# Side-chain swaps in an antibody Fv against a DUF3240 protein

The binder covered one face of a helix and a few neighbouring strand residues on its target, a DUF3240 domain-containing protein from Gammaproteobacteria. This surface mixed charged and polar side chains with exposed hydrophobic ones.

Target sequence: MPNIWLTLLCPPSLEEKLIDQLLVTTGTQVFTSTPVAAHGLSTSALDPVEQVMGRARAVQIQLVVDQDHVIHLLDTLREQFPRTGLRFWTSQINLLGELA

Starting Fv: VH: QVQLKQSGAELVRPGASVKLSCKASGYTFTNYYINWLKKRPGQGLEWIARINADNGITYYNENFKDKATLTAEKSSSNVYMQLSSLTSEDSAVYFCARNPIPPEKGGSNDPDVWGTGTTVTVSS VL: DIVMTQSQKFMSTSGGDRVSITCKTSQNLLKLVAWFQQKPGQSPKLLIYSTSNRHTGVSDRFTGSGSGTEFIFTISYAQSEDLADYFCHQNIVYPQTFGAGTKLELK

A model of the two together, with the target as the first chain:
């Protein structure tokens, strides 16, 4: 399948660097970022306030990528952001377009 | 001719260290990752780590982070893996294998050229 | 870690028959599974990548199919030169992982 919907979950402190890397790797492709509350993270990943609240602040970044390019993108992120705890997941996209 | 030539068999004692080599030829060394893999009889291959041959950045399997250390030498097109604190569990055939940096779009992102393997035997 | 399961450790062929090897995965891998051949005393050889694409120089007798969590490698008519270990591979969710392999033997 040529296109997938990729979602990345990162700490807010990483957001700007991650967006910069995505712009370099994917060129001028449009993607979005959304502040979210993340649940179910290990307590070692939480600061003291987050441990009390039982959740973490996070940023969800979403983009559409070609399946043939997803390994390249993930390899680039692994190299640039090792041991950062980045999570990702994908969904299939059946139809993609722009209303001109 | 594209090839990865690995160093010869090693017979070592428990607790020692060994350094294995993988020499690349016939292609642009700095365009590829080099992976290291472990094969024991009756088990599938285990991926140990990879190194970017251009910038030396490594990425390790958590199970091997305290066992293996990868380095690369651009001038000689060599990649090395040092195995430390050897035990009988480290007796295996070790392979090196390349894949592109960044992986080719529309092509294989998988290891397409492998070395012939280096047998390490840890004996008391 | 992603588990790649090849339930058949051995398969026999009389030559000329169709052989199919299955790889089941512990997580949906889209179509991002590769197949390797390793003959005795030799290094692994990449045959199929991205489920169904043949690597350069690979015979059209070798085909791949599947998606998600089940992938199938097929030899349309097995020959004596095909006696080898065959294993699946993924490199999208690290660490990279491999199937334990299926050894194709001739009767």

All structures were computed, and every verdict on binding came from calculation rather than measurement. Binder residues are marked HC (heavy chain) or LC (light chain), and unmarked residues belong to the target. Numbering is sequential along each chain and follows no antibody scheme.

At the start, HC R50 formed a salt bridge with D75, while HC N52, HC N55 and HC I57 met E79. The third HC loop lay against H69, I71 and H72. The LC reached I4, Q67, I71 and L74, and both chains touched R78.

## Design 1: HC K105H and HC G106F

Predicted binding stayed about level. HC K105 had rested against H69, whereas the histidine only grazed H72, and HC position 106 made no lasting contact as either glycine or phenylalanine. New contacts elsewhere, including a hydrogen bond from HC N109 to H72, brought no net benefit. The starting Fv remained the parent sequence.

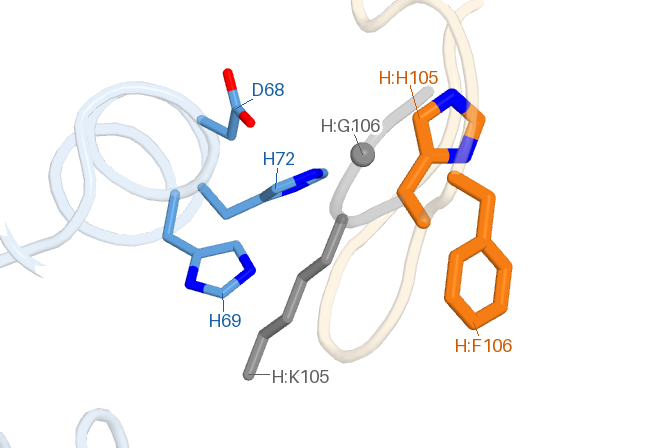
HC K105H and HC G106F near D68, H69 and H72, with old side chains gray, new ones orange and target residues blue. Dashes in these pictures mark polar contacts in a single prediction; the text goes by what most predictions agree on, which may be fewer bonds.

## Design 2: HC R50H and HC G106Q

The modelled interaction got much weaker, and the Fv could not be placed reliably. HC R50 had held D75 through a salt bridge and a hydrogen bond to its backbone, while HC G106 had no stable partner. A shorter, mostly neutral histidine would probably lose that hold, although the two swaps were not tested separately.

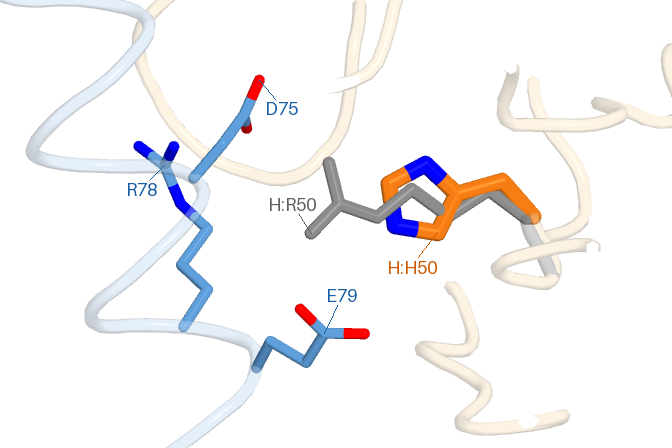
HC R50H laid onto the parent pose, with D75, R78 and E79.

## Design 3: HC N52S and LC L30N

This pair brought a large predicted loss, with no trustworthy binding geometry. HC N52 had hydrogen-bonded to E79, and LC L30 had lain against I4 and Q67. Serine may have been too short for the first role, or asparagine too polar for the second.

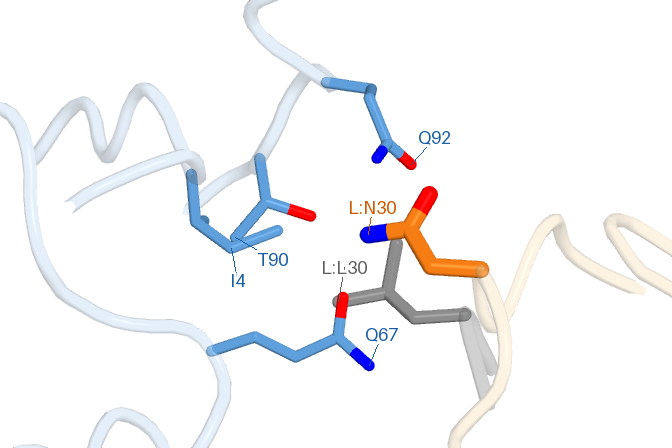
LC L30N beside I4, Q67, T90 and Q92.

## Design 4: HC I57V and HC P103F

By the model, this design was far less likely to bind, and its position on the target was uncertain. HC I57 had contacted E79, and HC P103 had sat against H72. Valine removed a little bulk, while phenylalanine replaced a compact, loop-stiffening residue with a large aromatic one. This design alone could not separate their effects.

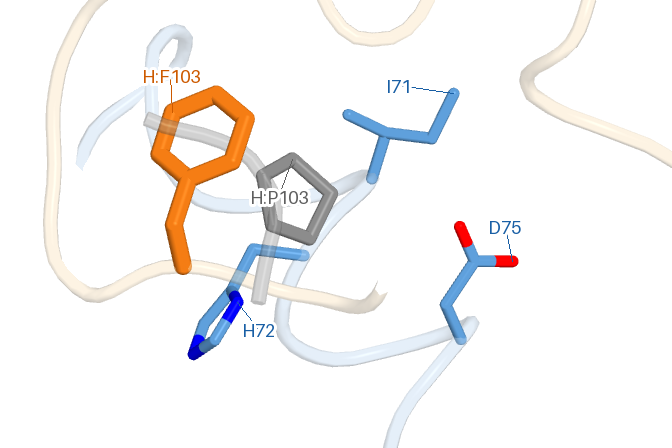
HC P103F with I71, H72 and D75.

## Design 5: HC Y59N and LC L30D

Predicted binding was much weaker, and no dependable complex emerged. HC Y59 had leaned on R78, and LC L30 on I4 and Q67. Both replacements offered less nonpolar surface, and aspartate would also have put a charge beside hydrophobic I4. Either could have contributed.

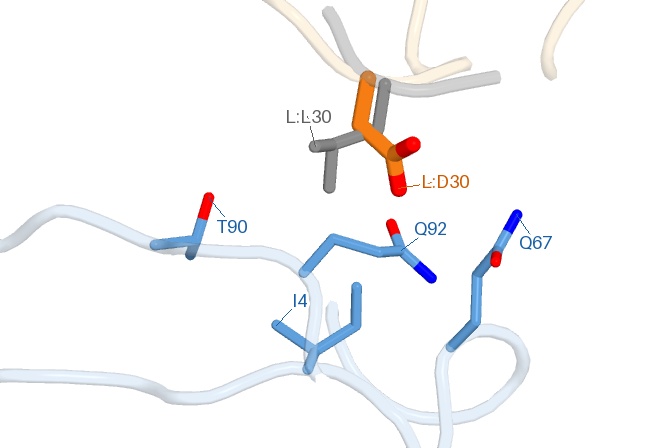
LC L30D beside I4, Q67, T90 and Q92.

## Design 6: HC I57V

Alone, this swap left the modelled interaction essentially unchanged, and it was not kept. Valine lay against E79 as isoleucine had. That tolerance pointed to HC P103F, alone or in combination, as the source of the loss in design 4.

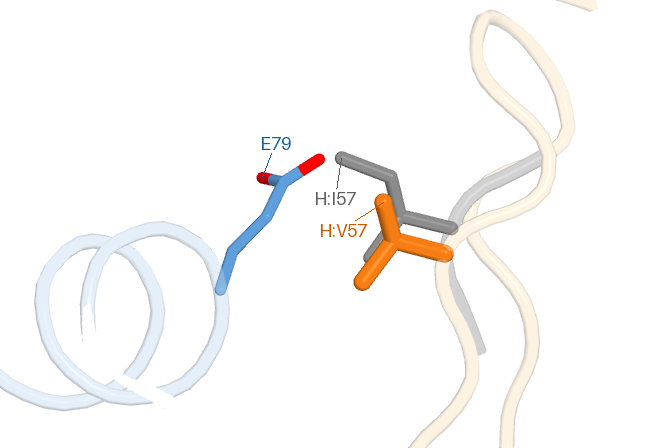
HC I57V next to E79.

## Design 7: HC I57M

There was neither a clear predicted gain nor a loss. Methionine preserved the contact with E79, suggesting that this position accepted nonpolar side chains of several shapes. The parent sequence stayed as it was.

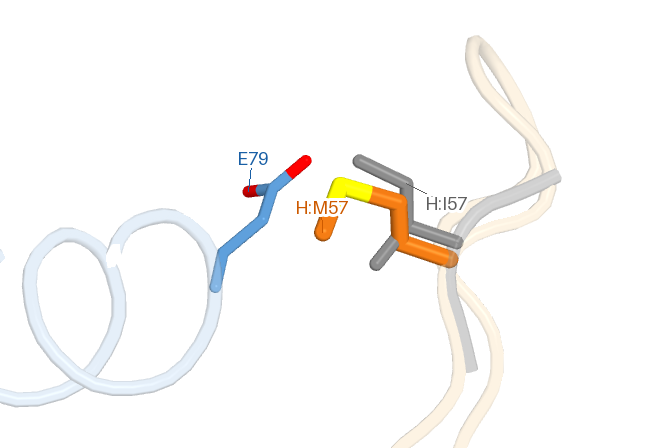
HC I57M next to E79.

## Design 8: HC N55F

The predicted loss was large, leaving no reliable pose to inspect. HC N55 had hydrogen-bonded to E79 from the second HC loop. A phenyl ring cannot donate such a bond, and it may also have crowded the carboxylate or distorted the loop.

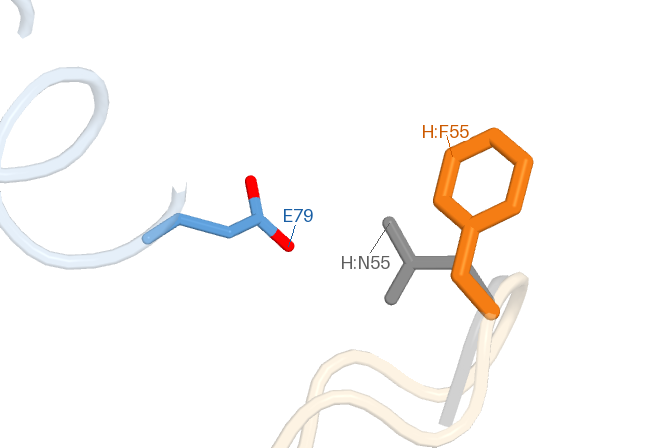
HC N55F laid onto the parent pose, with E79.

## Design 9: LC K31N

The modelled interaction got stronger. Lysine in the first LC loop had only brushed Q67, whereas asparagine hydrogen-bonded to it, plausibly because a short amide paired more readily with glutamine. HC Y33 also settled against D75. This design became the parent sequence.

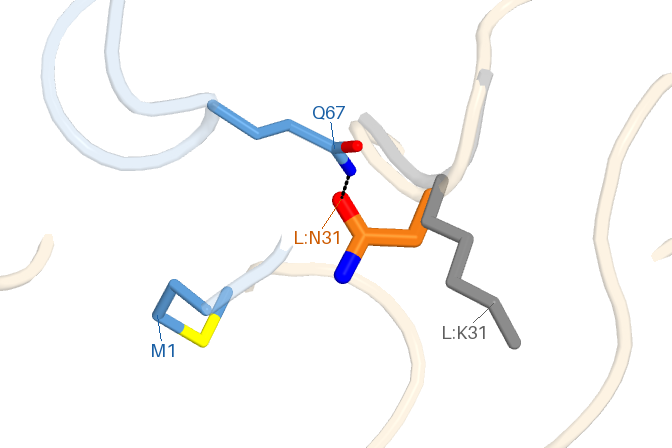
LC K31N with M1 and Q67.

## Design 10: HC Y33R and HC P102K

Together these swaps gave a predicted gain. HC Y33 had touched D75 and hydrogen-bonded to E79. Arginine kept the D75 contact and formed salt bridges with both acids, which lay about one helical turn apart. HC K102 rested on H72, as the proline had.

Nearby, HC R50 added a salt bridge to E79 but came close to the like charge of R78. The HC I101 backbone hydrogen-bonded to H72, and LC L30 stopped packing against Q67. Better charge pairing was a plausible explanation, though neither swap was isolated. Both entered the parent sequence.

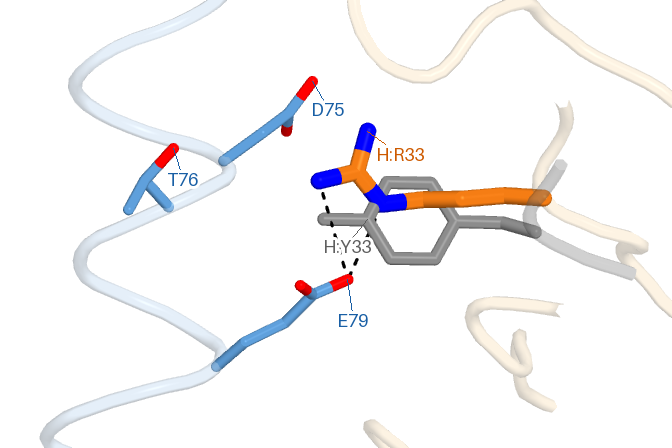
HC Y33R with D75, T76 and E79.

## Design 11: LC L30F

Predicted binding was weaker. The leucine had hydrogen-bonded to Q67 through its backbone, while phenylalanine instead spread across I4, T90, S91 and Q92. LC N31 and LC L32 picked up contacts with Q67. The ring may have shifted the loop unfavorably, despite touching more of the target.

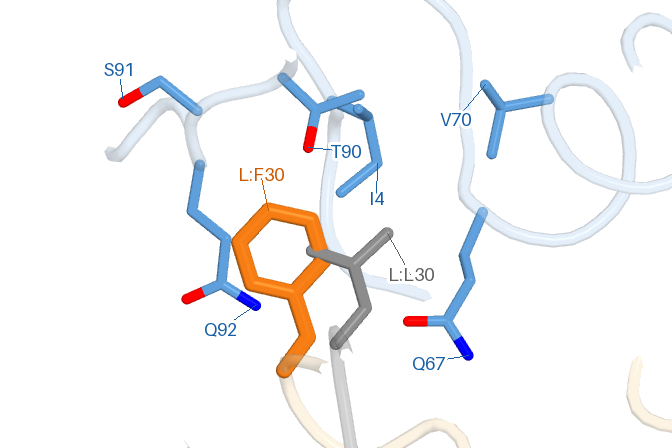
LC L30F among I4, Q67, V70, T90, S91 and Q92.

## Design 12: LC V93P

The model made this design less likely to bind. Valine and proline both only skimmed R78, but neighbouring LC I92 lost its contact with L74. Proline's restricted backbone may have drawn the third LC loop away from that hydrophobic spot.

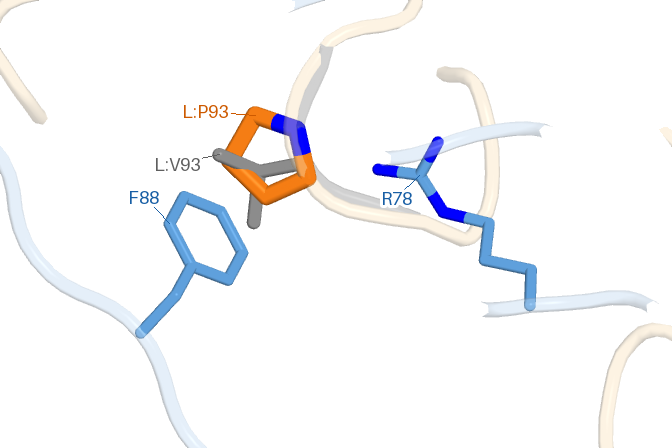
LC V93P near R78 and F88.

## Design 13: HC R33Q and HC N52E

A large predicted loss followed, with no convincing placement of the Fv. HC R33 had bridged D75 and E79, and HC N52 had hydrogen-bonded to E79. Removing a positive charge and adding a negative one beside these acids probably traded attraction for repulsion, though each swap's share was unknown.

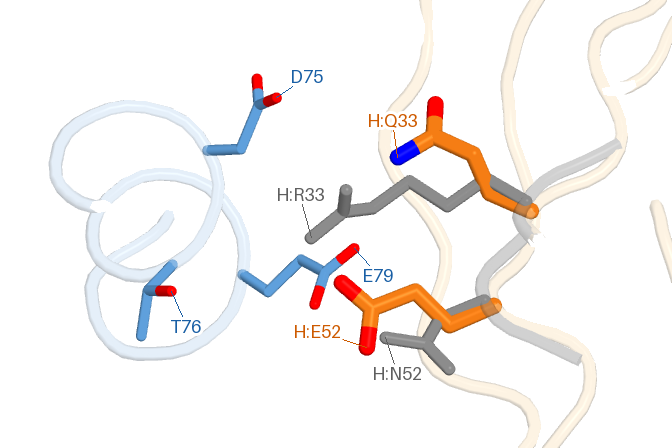
HC R33Q and HC N52E laid onto the parent pose, with D75, T76 and E79.

## Design 14: HC Y59L and LC V93T

The modelled interaction held roughly steady. Leucine took over tyrosine's contact with R78, suggesting that an aromatic ring was not essential there. Threonine grazed R78, as valine had, and also F88. HC P103 met H72, and HC R50 no longer crowded R78, but neither swap was carried forward.

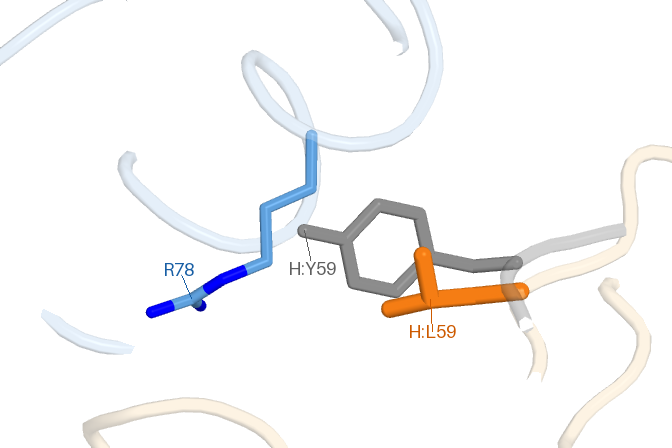
HC Y59L next to R78.

## Design 15: HC N52H and HC N109L

This pair weakened predicted binding. Histidine still touched E79 but lacked asparagine's hydrogen bond. Leucine kept the I71 contact and added H72, while the HC G106 backbone lost a hydrogen bond to D68. Extra packing, here and at HC P103 and LC L30, apparently did not repay the lost polar bonds.

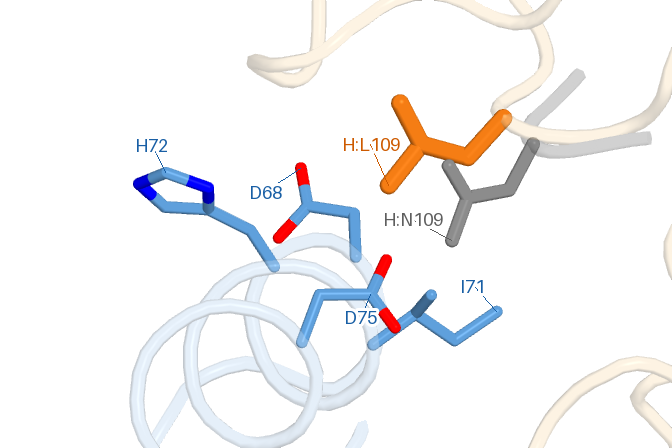
HC N109L with D68, I71, H72 and D75.

## Design 16: HC N99Y and LC V93I

By the model, this design was more likely to bind. Where valine had only skimmed R78, the longer isoleucine lay against F88, a suitable hydrophobic partner. LC L30 regained its packing with Q67, and HC R50 was no longer close to R78. HC position 99 made no lasting target contact before or after, but an indirect effect of the tyrosine could not be excluded. Both swaps joined the parent sequence.

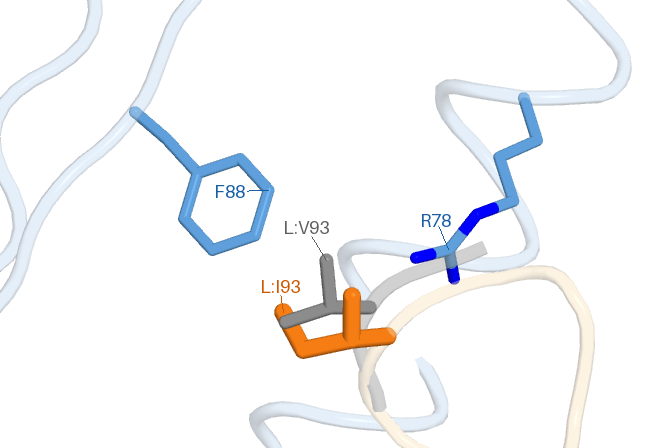
LC V93I near R78 and F88.

## Design 17: LC L32N

The modelled interaction got weaker. Asparagine still touched I71, but a polar amide probably suited that hydrophobic side chain less well than leucine had. A hydrogen bond to Q67 also passed from the LC L30 backbone to LC N31. The swap was dropped.

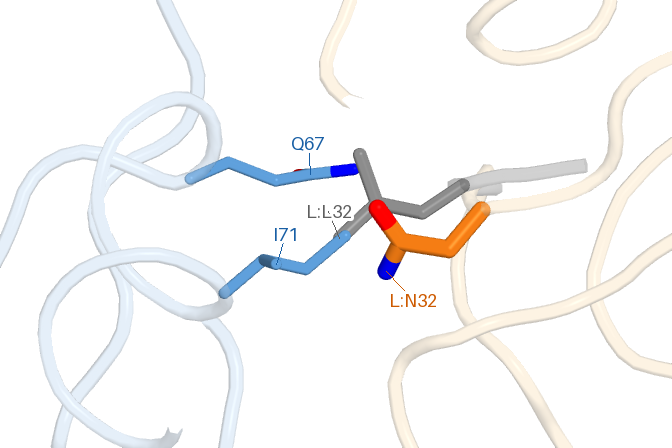
LC L32N with Q67 and I71.

## The resulting Fv

Design 16 was the best overall, carrying HC Y33R, HC N99Y, HC P102K, LC K31N and LC V93I. Its predicted binding was far stronger than that of the starting Fv, although confidence in the modelled interface was only moderate.

Final Fv: VH: QVQLKQSGAELVRPGASVKLSCKASGYTFTNYRINWLKKRPGQGLEWIARINADNGITYYNENFKDKATLTAEKSSSNVYMQLSSLTSEDSAVYFCARYPIKPEKGGSNDPDVWGTGTTVTVSS VL: DIVMTQSQKFMSTSGGDRVSITCKTSQNLLNLVAWFQQKPGQSPKLLIYSTSNRHTGVSDRFTGSGSGTEFIFTISYAQSEDLADYFCHQNIIYPQTFGAGTKLELK

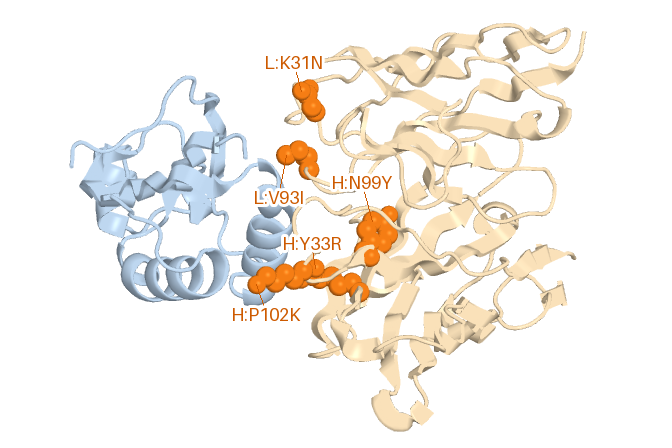
The whole final complex, with the target pale blue, the binder pale orange and side chains that differ from the start as orange spheres.

## What this target wanted from a binder

The predictions favored positive charge and hydrogen-bond donors facing D75 and E79, supplied by HC R33, HC R50 and HC N52. They also favored nonpolar side chains over the hydrophobic patch, with LC L32 on I71, LC I92 on I71 and L74, and LC I93 on F88. HC Y59 and LC Y94 supported R78, while HC K102 and the HC I101 backbone met H72. HC position 57 accepted isoleucine, valine or methionine, whereas leucine fared best at LC position 30. Asparagine was preferred at HC position 55 and LC position 31, although neither kept its hydrogen bond in the final complex, so contacts explained those preferences only partly.

The predictions argued against bulky rings at HC position 55, LC position 30 and probably HC position 103, as well as proline at LC position 93 and a polar side chain at LC position 32. On the evidence of paired swaps, they also disfavored removing positive charge or hydrogen bonds around D75 and E79, or placing another acid beside them.